An extended helical surface poses a particular chemical problem: its nonpolar side chains lie among charged and polar ones, and a partner must accommodate both kinds over a long distance. The target here was an ESAT-6-like protein from Pseudonocardiaceae, and its partner was a 71-residue minibinder that laid two helices along the site. Every structure and binding effect described was computed, and none was measured.

Target sequence: MAGYATGSDVMLQAAKDIDNVNQETNGILTSLSGQLSSLEGAWVGSAATAFHQLMERFNDDARKLSEALQSISEQMQGSAQTYIQQEEEQSQAMSSITSRLGG

Starting binder: MREELRQLFADFFEVADALDDMLSEIENSGVSRSIRRSVRSTKRKLRRKVRNTRALFGMVEELFDAIEANQ

This is the structural model for those sequences.
Amino acid sequence: MAGYATGSDVMLQAAKDIDNVNQETNGILTSLSGQLSSLEGAWVGSAATAFHQLMERFNDDARKLSEALQSISEQMQGSAQTYIQQEEEQSQAMSSITSRLGG
Amino acid sequence: MREELRQLFADFFEVADALDDMLSEIENSGVSRSIRRSVRSTKRKLRRKVRNTRALFGMVEELFDAIEANQ
């Protein structure tokens, strides 16, 4: 599909795809965080400092990324509803114009 | 442990590539300016996350190389 925005069904499928990959990503990141945390004491000196900083950023950003992806999914779902309403309004306008012209 | 970590890192990098591709497709698909802006912001967050995770992966690989060299 060349794009996700050509219809309401396409927008809703894009939102579902985002939700599915977000859920998969969350699972992977949770497992990775747990495994990495078990290595906390393996580092010394500047490596320990670097590892702590990277781990803090890793843990802090995982939830923020998940929330950002969720927000896009919700916006796509809302846009699909707006698109459905706009198509109905345009169809009604076209029917009115056609009626006046054709008879 | 090392093999499990390698698989988890690989799984993350694979899914991150898929996410970046999906977000780029949405960005280029004629969505509203608001959604496009949100997508761009999220792509930046994702790319930063990938960079930080690559740094962690490099450190983990060096750790296990050192452990295995000392066995």

Each candidate carried swaps made in the incumbent, the best binder up to that point.

The first candidate combined L5S and L8F in the binder's first helix, where Leu5 lay against target Gln35 and Leu36, and Leu8 against target Ser31 and Leu32. The predicted effect on binding was strongly negative. No reliable pose emerged. Serine may have left a nonpolar patch uncovered, or phenylalanine may have crowded its neighbours.

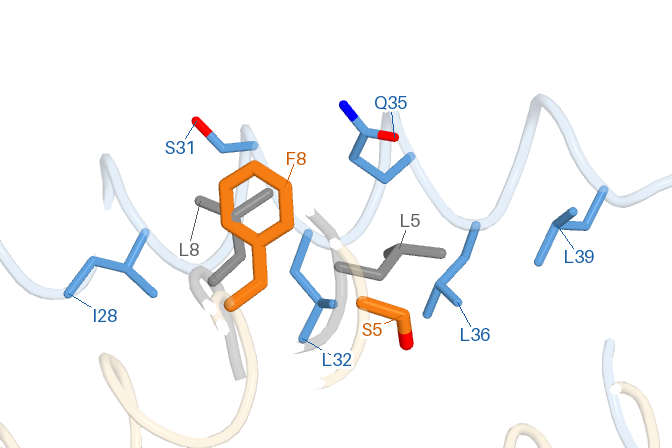
L8F and L5S beside target Ser31, Leu32, Gln35 and Leu36, with old side chains in gray, new ones in orange and target residues in blue. Only one of the repeated predictions is pictured each time, with dashes for its possible hydrogen bonds; the text follows the consensus of the predictions, so the two can differ.

L19H and L63W replaced a leucine in each binder helix. Leu19 had touched target Val21 and Leu69, and Leu63 target Leu39, Ala42 and Trp43. When these swaps were introduced, the modelled complex was far weaker, and its geometry was uncertain. A polar imidazole among hydrocarbons and an oversized indole were both plausible causes.

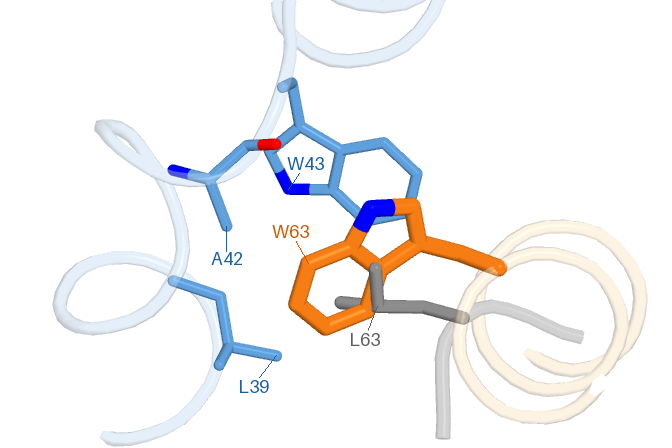
L63W near target Leu39, Ala42 and Trp43.

The next candidate carried F9V and N52P. Binder Phe9 rested on target Leu32 and Leu36, while Asn52, in the second helix, only grazed target Leu54, Arg57 and Asp61. The pair was predicted to be a severe setback, and the binder could not be placed with confidence. Valine lacks the reach of a phenyl ring, and proline interrupts helical hydrogen bonding, so either could have been responsible.

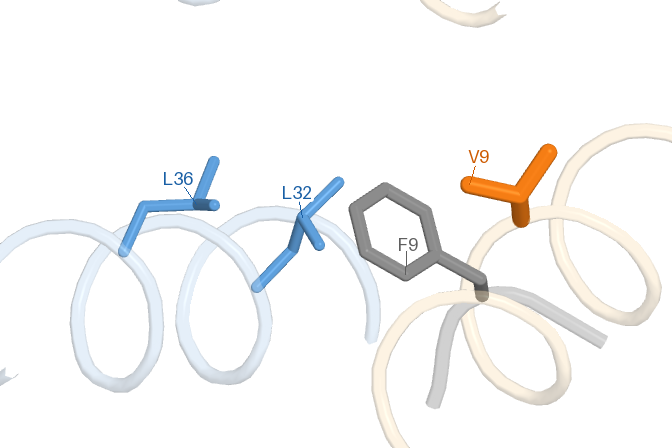
F9V opposite target Leu32 and Leu36.

F9L changed the same contact with target Leu32 and Leu36, this time alongside E25L, at a first-helix glutamate that scarcely met target Tyr4. Predicted affinity fell far below the incumbent's, with no dependable pose. The binder may have needed the full ring at position 9, although neither smaller residue was tested alone.

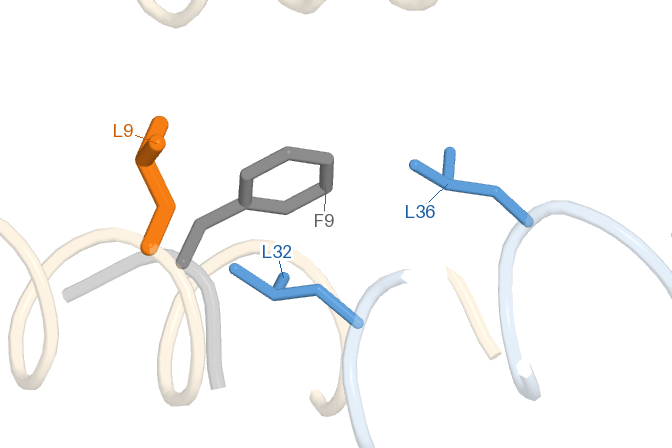
F9L opposite target Leu32 and Leu36.

In the binder's second helix, L46F and V60L enlarged the residues lying on target Leu65 and Leu39, respectively. The computed effect on binding was sharply negative. There were no trustworthy contacts to inspect, but since both swaps preserved nonpolar character, size or shape was the likelier difficulty.

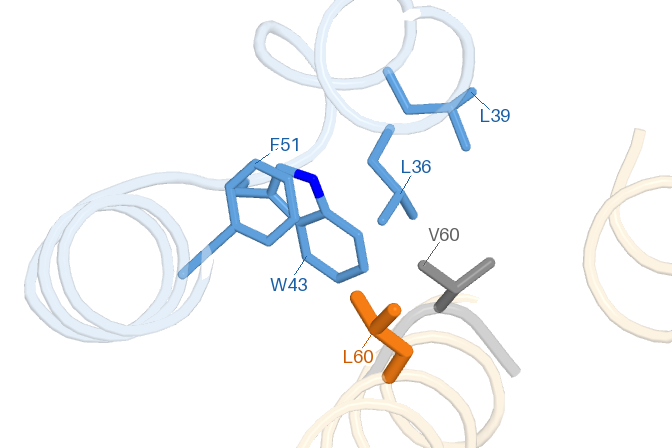
V60L among target Leu36, Leu39, Trp43 and Phe51.

M1L was paired with L63S. The binder's terminal Met1 touched target Leu39, as did its Leu63, which also reached target Ala42 and Trp43. With both swaps in place, the complex was predicted to be much weaker, and no convincing arrangement was found. Methionine to leucine is a mild change, so suspicion fell mainly on serine, which offers little to a hydrophobic patch.

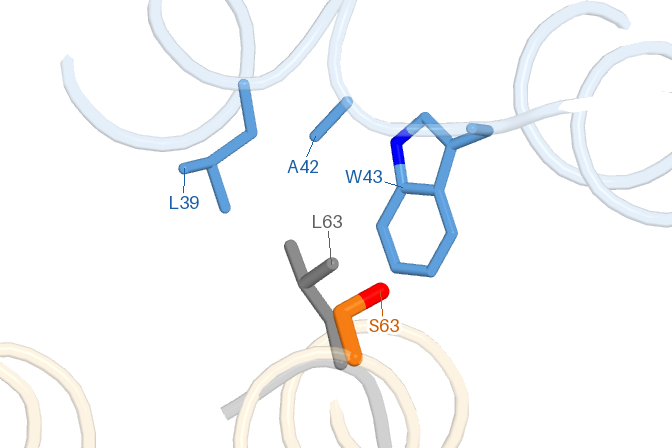
L63S, overlaid on the incumbent's pose, with target Leu39, Ala42 and Trp43.

S29R and M59R brought in two arginines. Ser29, in the binder's connecting loop, brushed target Tyr4, whereas Met59, in its second helix, nestled among target Trp43, Ala47, Ala50 and Phe51. This was likely a major setback, and the modelling left the binding mode unresolved. Placing a charge in the nonpolar surroundings of position 59 was probably the greater cost.

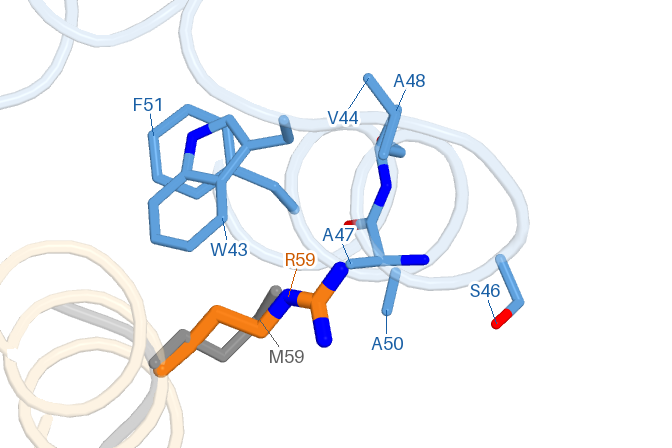
M59R, overlaid on the incumbent's pose, with target Trp43, Ala47, Ala50 and Phe51.

K45I and N52V altered two polar residues of the binder's second helix. Lys45 had made only glancing contact with target Ala68, and Asn52 with target Leu54, Arg57 and Asp61. Predicted affinity rose, and this candidate became the incumbent. Ile45 now lay against target Lys64 and Leu65, and Val52 against target Leu54, Arg57 and Phe58. Both probably buried more nonpolar surface, which can include the hydrocarbon stems of lysine and arginine. The gain came even though binder Arg48 now sat near the like charge of target Lys64.

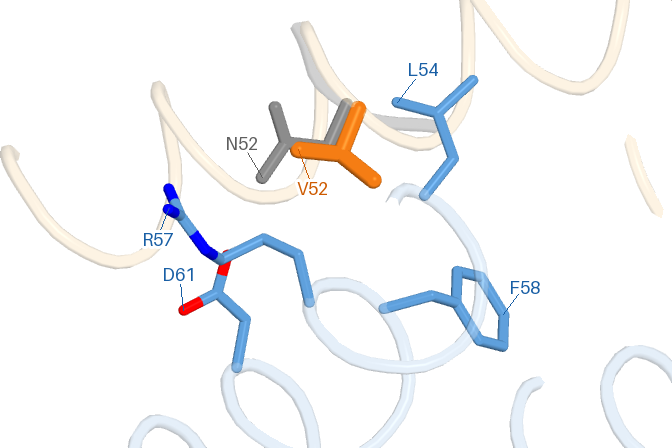
N52V facing target Leu54, Arg57, Phe58 and Asp61.

On that background came R48H and L56Y. Binder Arg48 formed a salt bridge with target Asp61, close to the positive target residues Arg57 and Lys64, and binder Leu56 sat among target Phe51, Leu54, Met55 and Phe58. The expected effect on binding was heavily negative, with no credible pose. A bulky tyrosine with a polar hydroxyl may have fitted this cluster poorly, though losing the arginine could also have mattered.

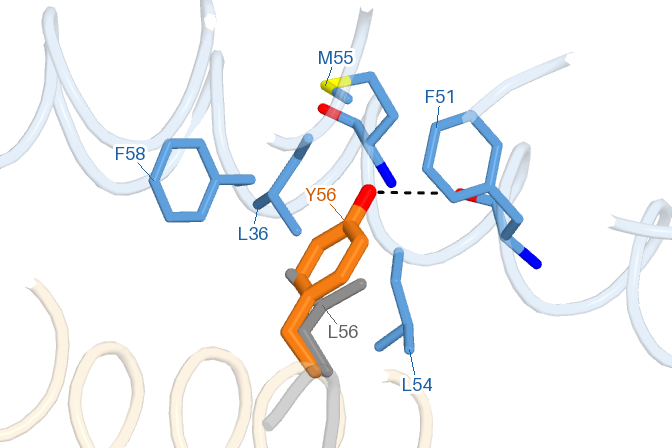
L56Y among target Phe51, Leu54, Met55 and Phe58.

Another candidate joined M1Q to V52S. In the incumbent, Met1 only skimmed target Gln35 and Ser38, while Val52 covered target Leu54, Arg57 and Phe58. Once the swaps were made, the modelled complex was far weaker. Binder Gln1 formed hydrogen bonds to target Gln35 and Ser38, and binder Met59 reached target Leu54, but Ser52 hardly engaged the target. Hydrogen bonds at a chain end, where water competes, apparently could not repay the lost packing.

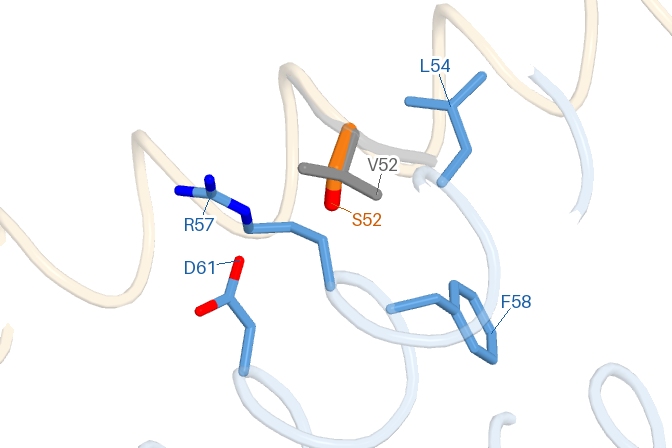
V52S facing target Leu54, Arg57, Phe58 and Asp61.

I45K restored lysine where binder Ile45 met target Lys64 and Leu65, and L56A shortened the leucine lying on target Phe51, Leu54, Met55 and Phe58. The combination was predicted to be a large setback. The binder shifted: its Lys45 met target Ile28, its Ala56 grazed target Ile18, and its Leu5 and Phe9 left target Leu36. Because the starting binder had held its pose with Lys45, the loss of Leu56 was the more probable cause.

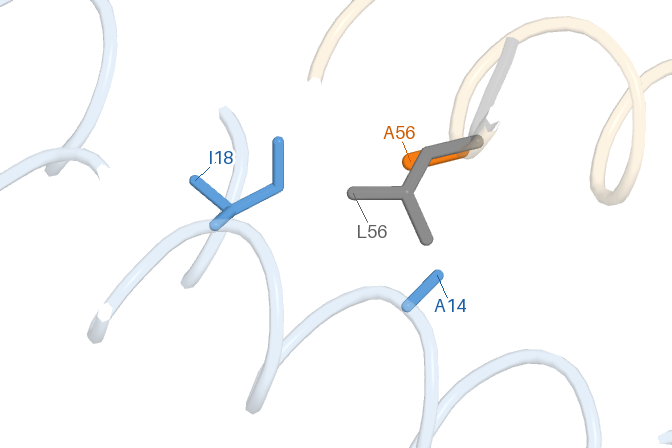
L56A with target Ala14 and Ile18, the incumbent overlaid on the candidate's pose.

L8W and I26V changed opposite ends of the binder's first helix. Leu8 touched target Ser31, Leu32 and Gln35, and Ile26 target Ile18 and Met76. Computed affinity decreased relative to the incumbent. Trp8 gained target Ile28 but gave up Gln35, while Val26 kept target Met76 and lost Ile18. The added bulk at one end seemingly did not offset the shorter reach at the other, and may itself have been a burden.

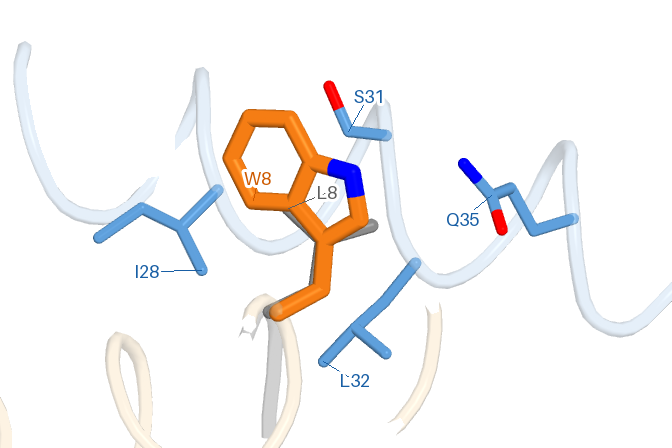
L8W beside target Ile28, Ser31, Leu32 and Gln35.

E4L replaced a binder glutamate hydrogen-bonded to target Gln35, and M22W a methionine resting on target Asp17 and Ile18. The predicted effect on binding was negative. Leu4 still touched target Gln35 but could not hydrogen-bond through its side chain. Trp22 added target Val21, while binder Val15 lost target Ile28. These losses may have outweighed whatever the indole supplied.

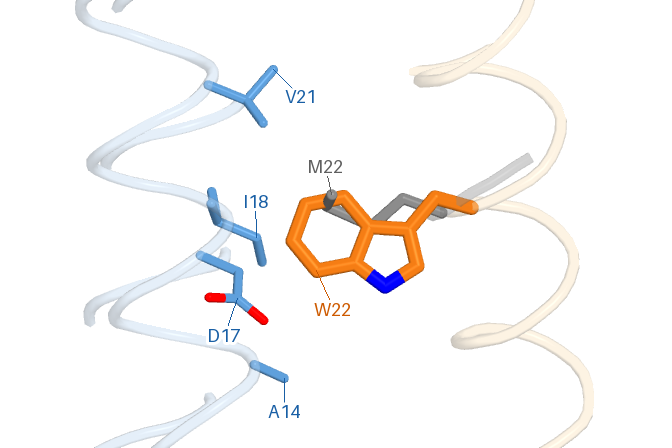
M22W near target Asp17, Ile18 and Val21.

F12L and I35A trimmed binder Phe12, which lay on target Leu29, and binder Ile35, which met target Gln75 and Met76 from the start of the second helix. This was likely a serious setback. Leu12 contacted target Ile28, Leu29 and Phe58, but Ala35 all but lost its partners, and binder Lys49 no longer packed against target Phe58. The space left at position 35 offered the simplest explanation, though its share could not be separated.

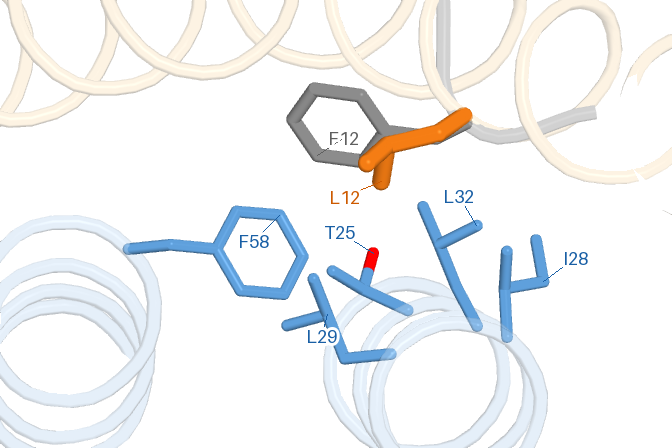
F12L among target Ile28, Leu29, Leu32 and Phe58.

M22E and K49L added one charge and removed another. Binder Met22 lay on target Asp17 and Ile18. Binder Lys49 touched target Leu29, Phe58, Asp61 and Ala62 and hydrogen-bonded to the backbone of that phenylalanine. Predicted affinity increased, and both swaps passed into the incumbent. Leu49 retained target Leu29, Phe58 and Asp61 without the hydrogen bond, while Glu22 made little contact. Elsewhere, binder Phe12, Val15 and Leu19 gained target Leu32, Glu24 and Leu65, respectively. Leucine plausibly filled a largely nonpolar site without the cost of stripping water from a charged amine, although neither swap was tried alone.

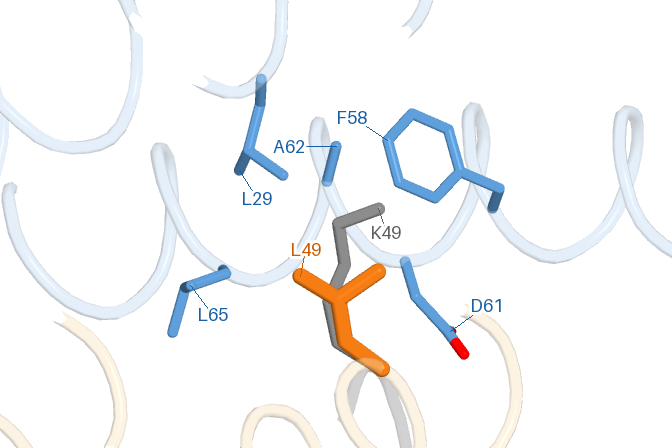
K49L among target Leu29, Phe58, Asp61 and Ala62.

V39L and A55S fell in the binder's second helix, where Val39 touched target Ile72 and Ala55 touched target Leu54. When they were introduced, the modelled complex was about as tight as before, and the incumbent stood. Both new residues kept the old partners, and small gains and losses elsewhere appeared to cancel.

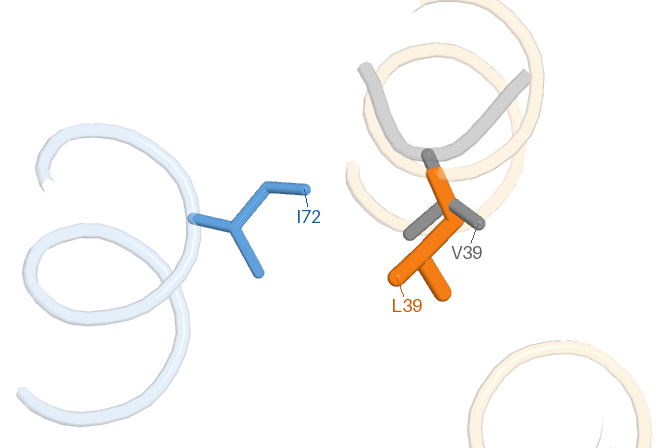
V39L against target Ile72.

S38L and R48Q replaced binder Ser38, hydrogen-bonded to target Gln75, and binder Arg48, salt-bridged to target Asp61 but close to target Lys64. The pair was likely a wash and was not retained. Leu38 settled on target Ser71 and Ile72, and Gln48 only brushed target Asp61. New packing and relief of charge repulsion may have balanced the polar bonds surrendered.

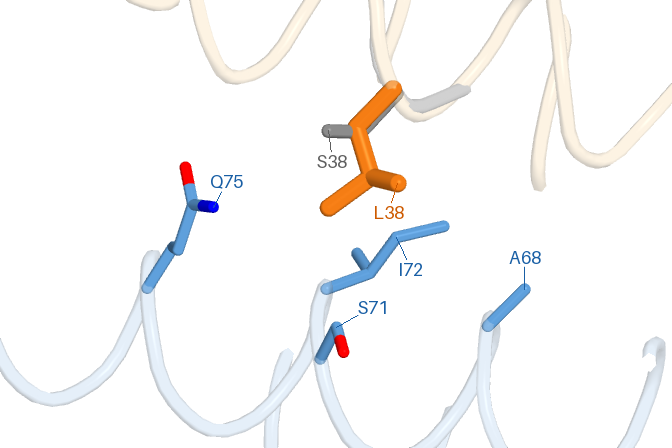
S38L near target Ser71, Ile72 and Gln75.

V15I lengthened the binder valine lying on target Glu24 and Ile28, and E22M restored methionine where glutamate skimmed target Asp17, Ile18 and Val21. Predicted affinity roughly matched that of the incumbent, which was kept. Ile15 added target Val21 and Thr25, and Met22 packed where the glutamate had only skimmed, while binder Val31 lost target Met11. The contacts did not readily explain the lack of gain, but the result hinted that the earlier improvement owed more to Leu49 than to Glu22.

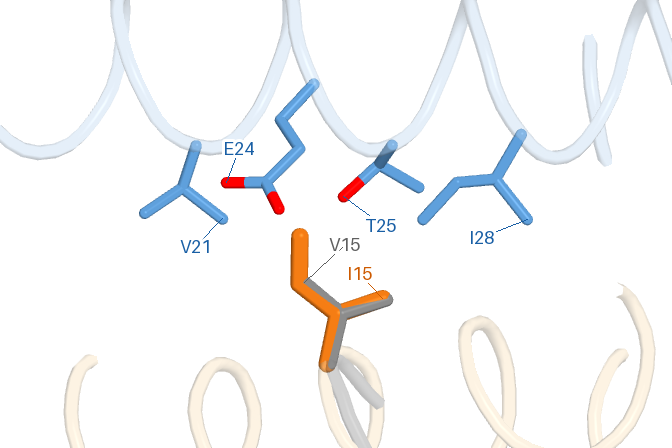
V15I facing target Val21, Glu24, Thr25 and Ile28.

The best design overall carried M22E, K45I, K49L and N52V, and was predicted to bind far better than the starting binder.

Its sequence: MREELRQLFADFFEVADALDDELSEIENSGVSRSIRRSVRSTKRILRRLVRVTRALFGMVEELFDAIEANQ

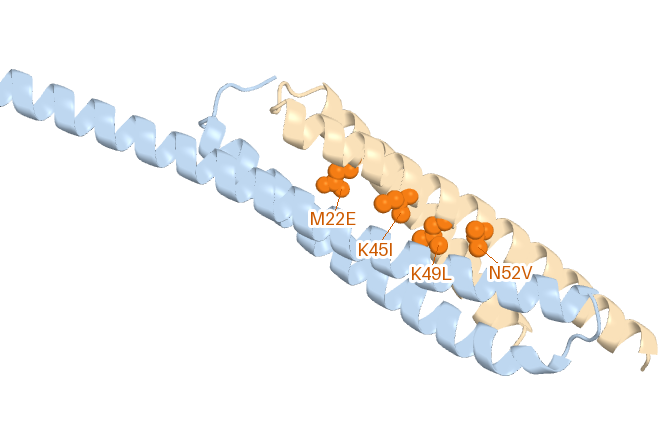
The whole final complex, with the target in pale blue, the binder in pale orange and the side chains from M22E, K45I, K49L and N52V as orange spheres.

The predictions favored a continuous nonpolar face of closely fitted side chains. At its centre, binder positions 45, 49 and 52 did best with isoleucine, leucine and valine, covering the target surface around Leu29, Leu54, Phe58 and Leu65. Binder Leu56, Met59, Val60 and Leu63 continued this face toward target Phe51, Trp43 and Leu39. On the first helix, binder Leu5, Leu8, Phe9 and Phe12 followed target Leu36, Leu32 and Leu29, and binder Leu19 met target Val21 and Leu69. Near the binder's loop, its Ile26 and Ile35 held target Met76. Polar residues suited the margins, as with binder Glu4 beside target Gln35, and binder positions 15, 22, 38, 39, 48 and 55 allowed some latitude.

Because the swaps came in pairs, the preference at any one position remained an inference. Taken together, the predictions weighed against charged or small polar residues on the nonpolar face, proline within a helix, shortened side chains at well-packed positions, and aromatic rings where a leucine already fitted.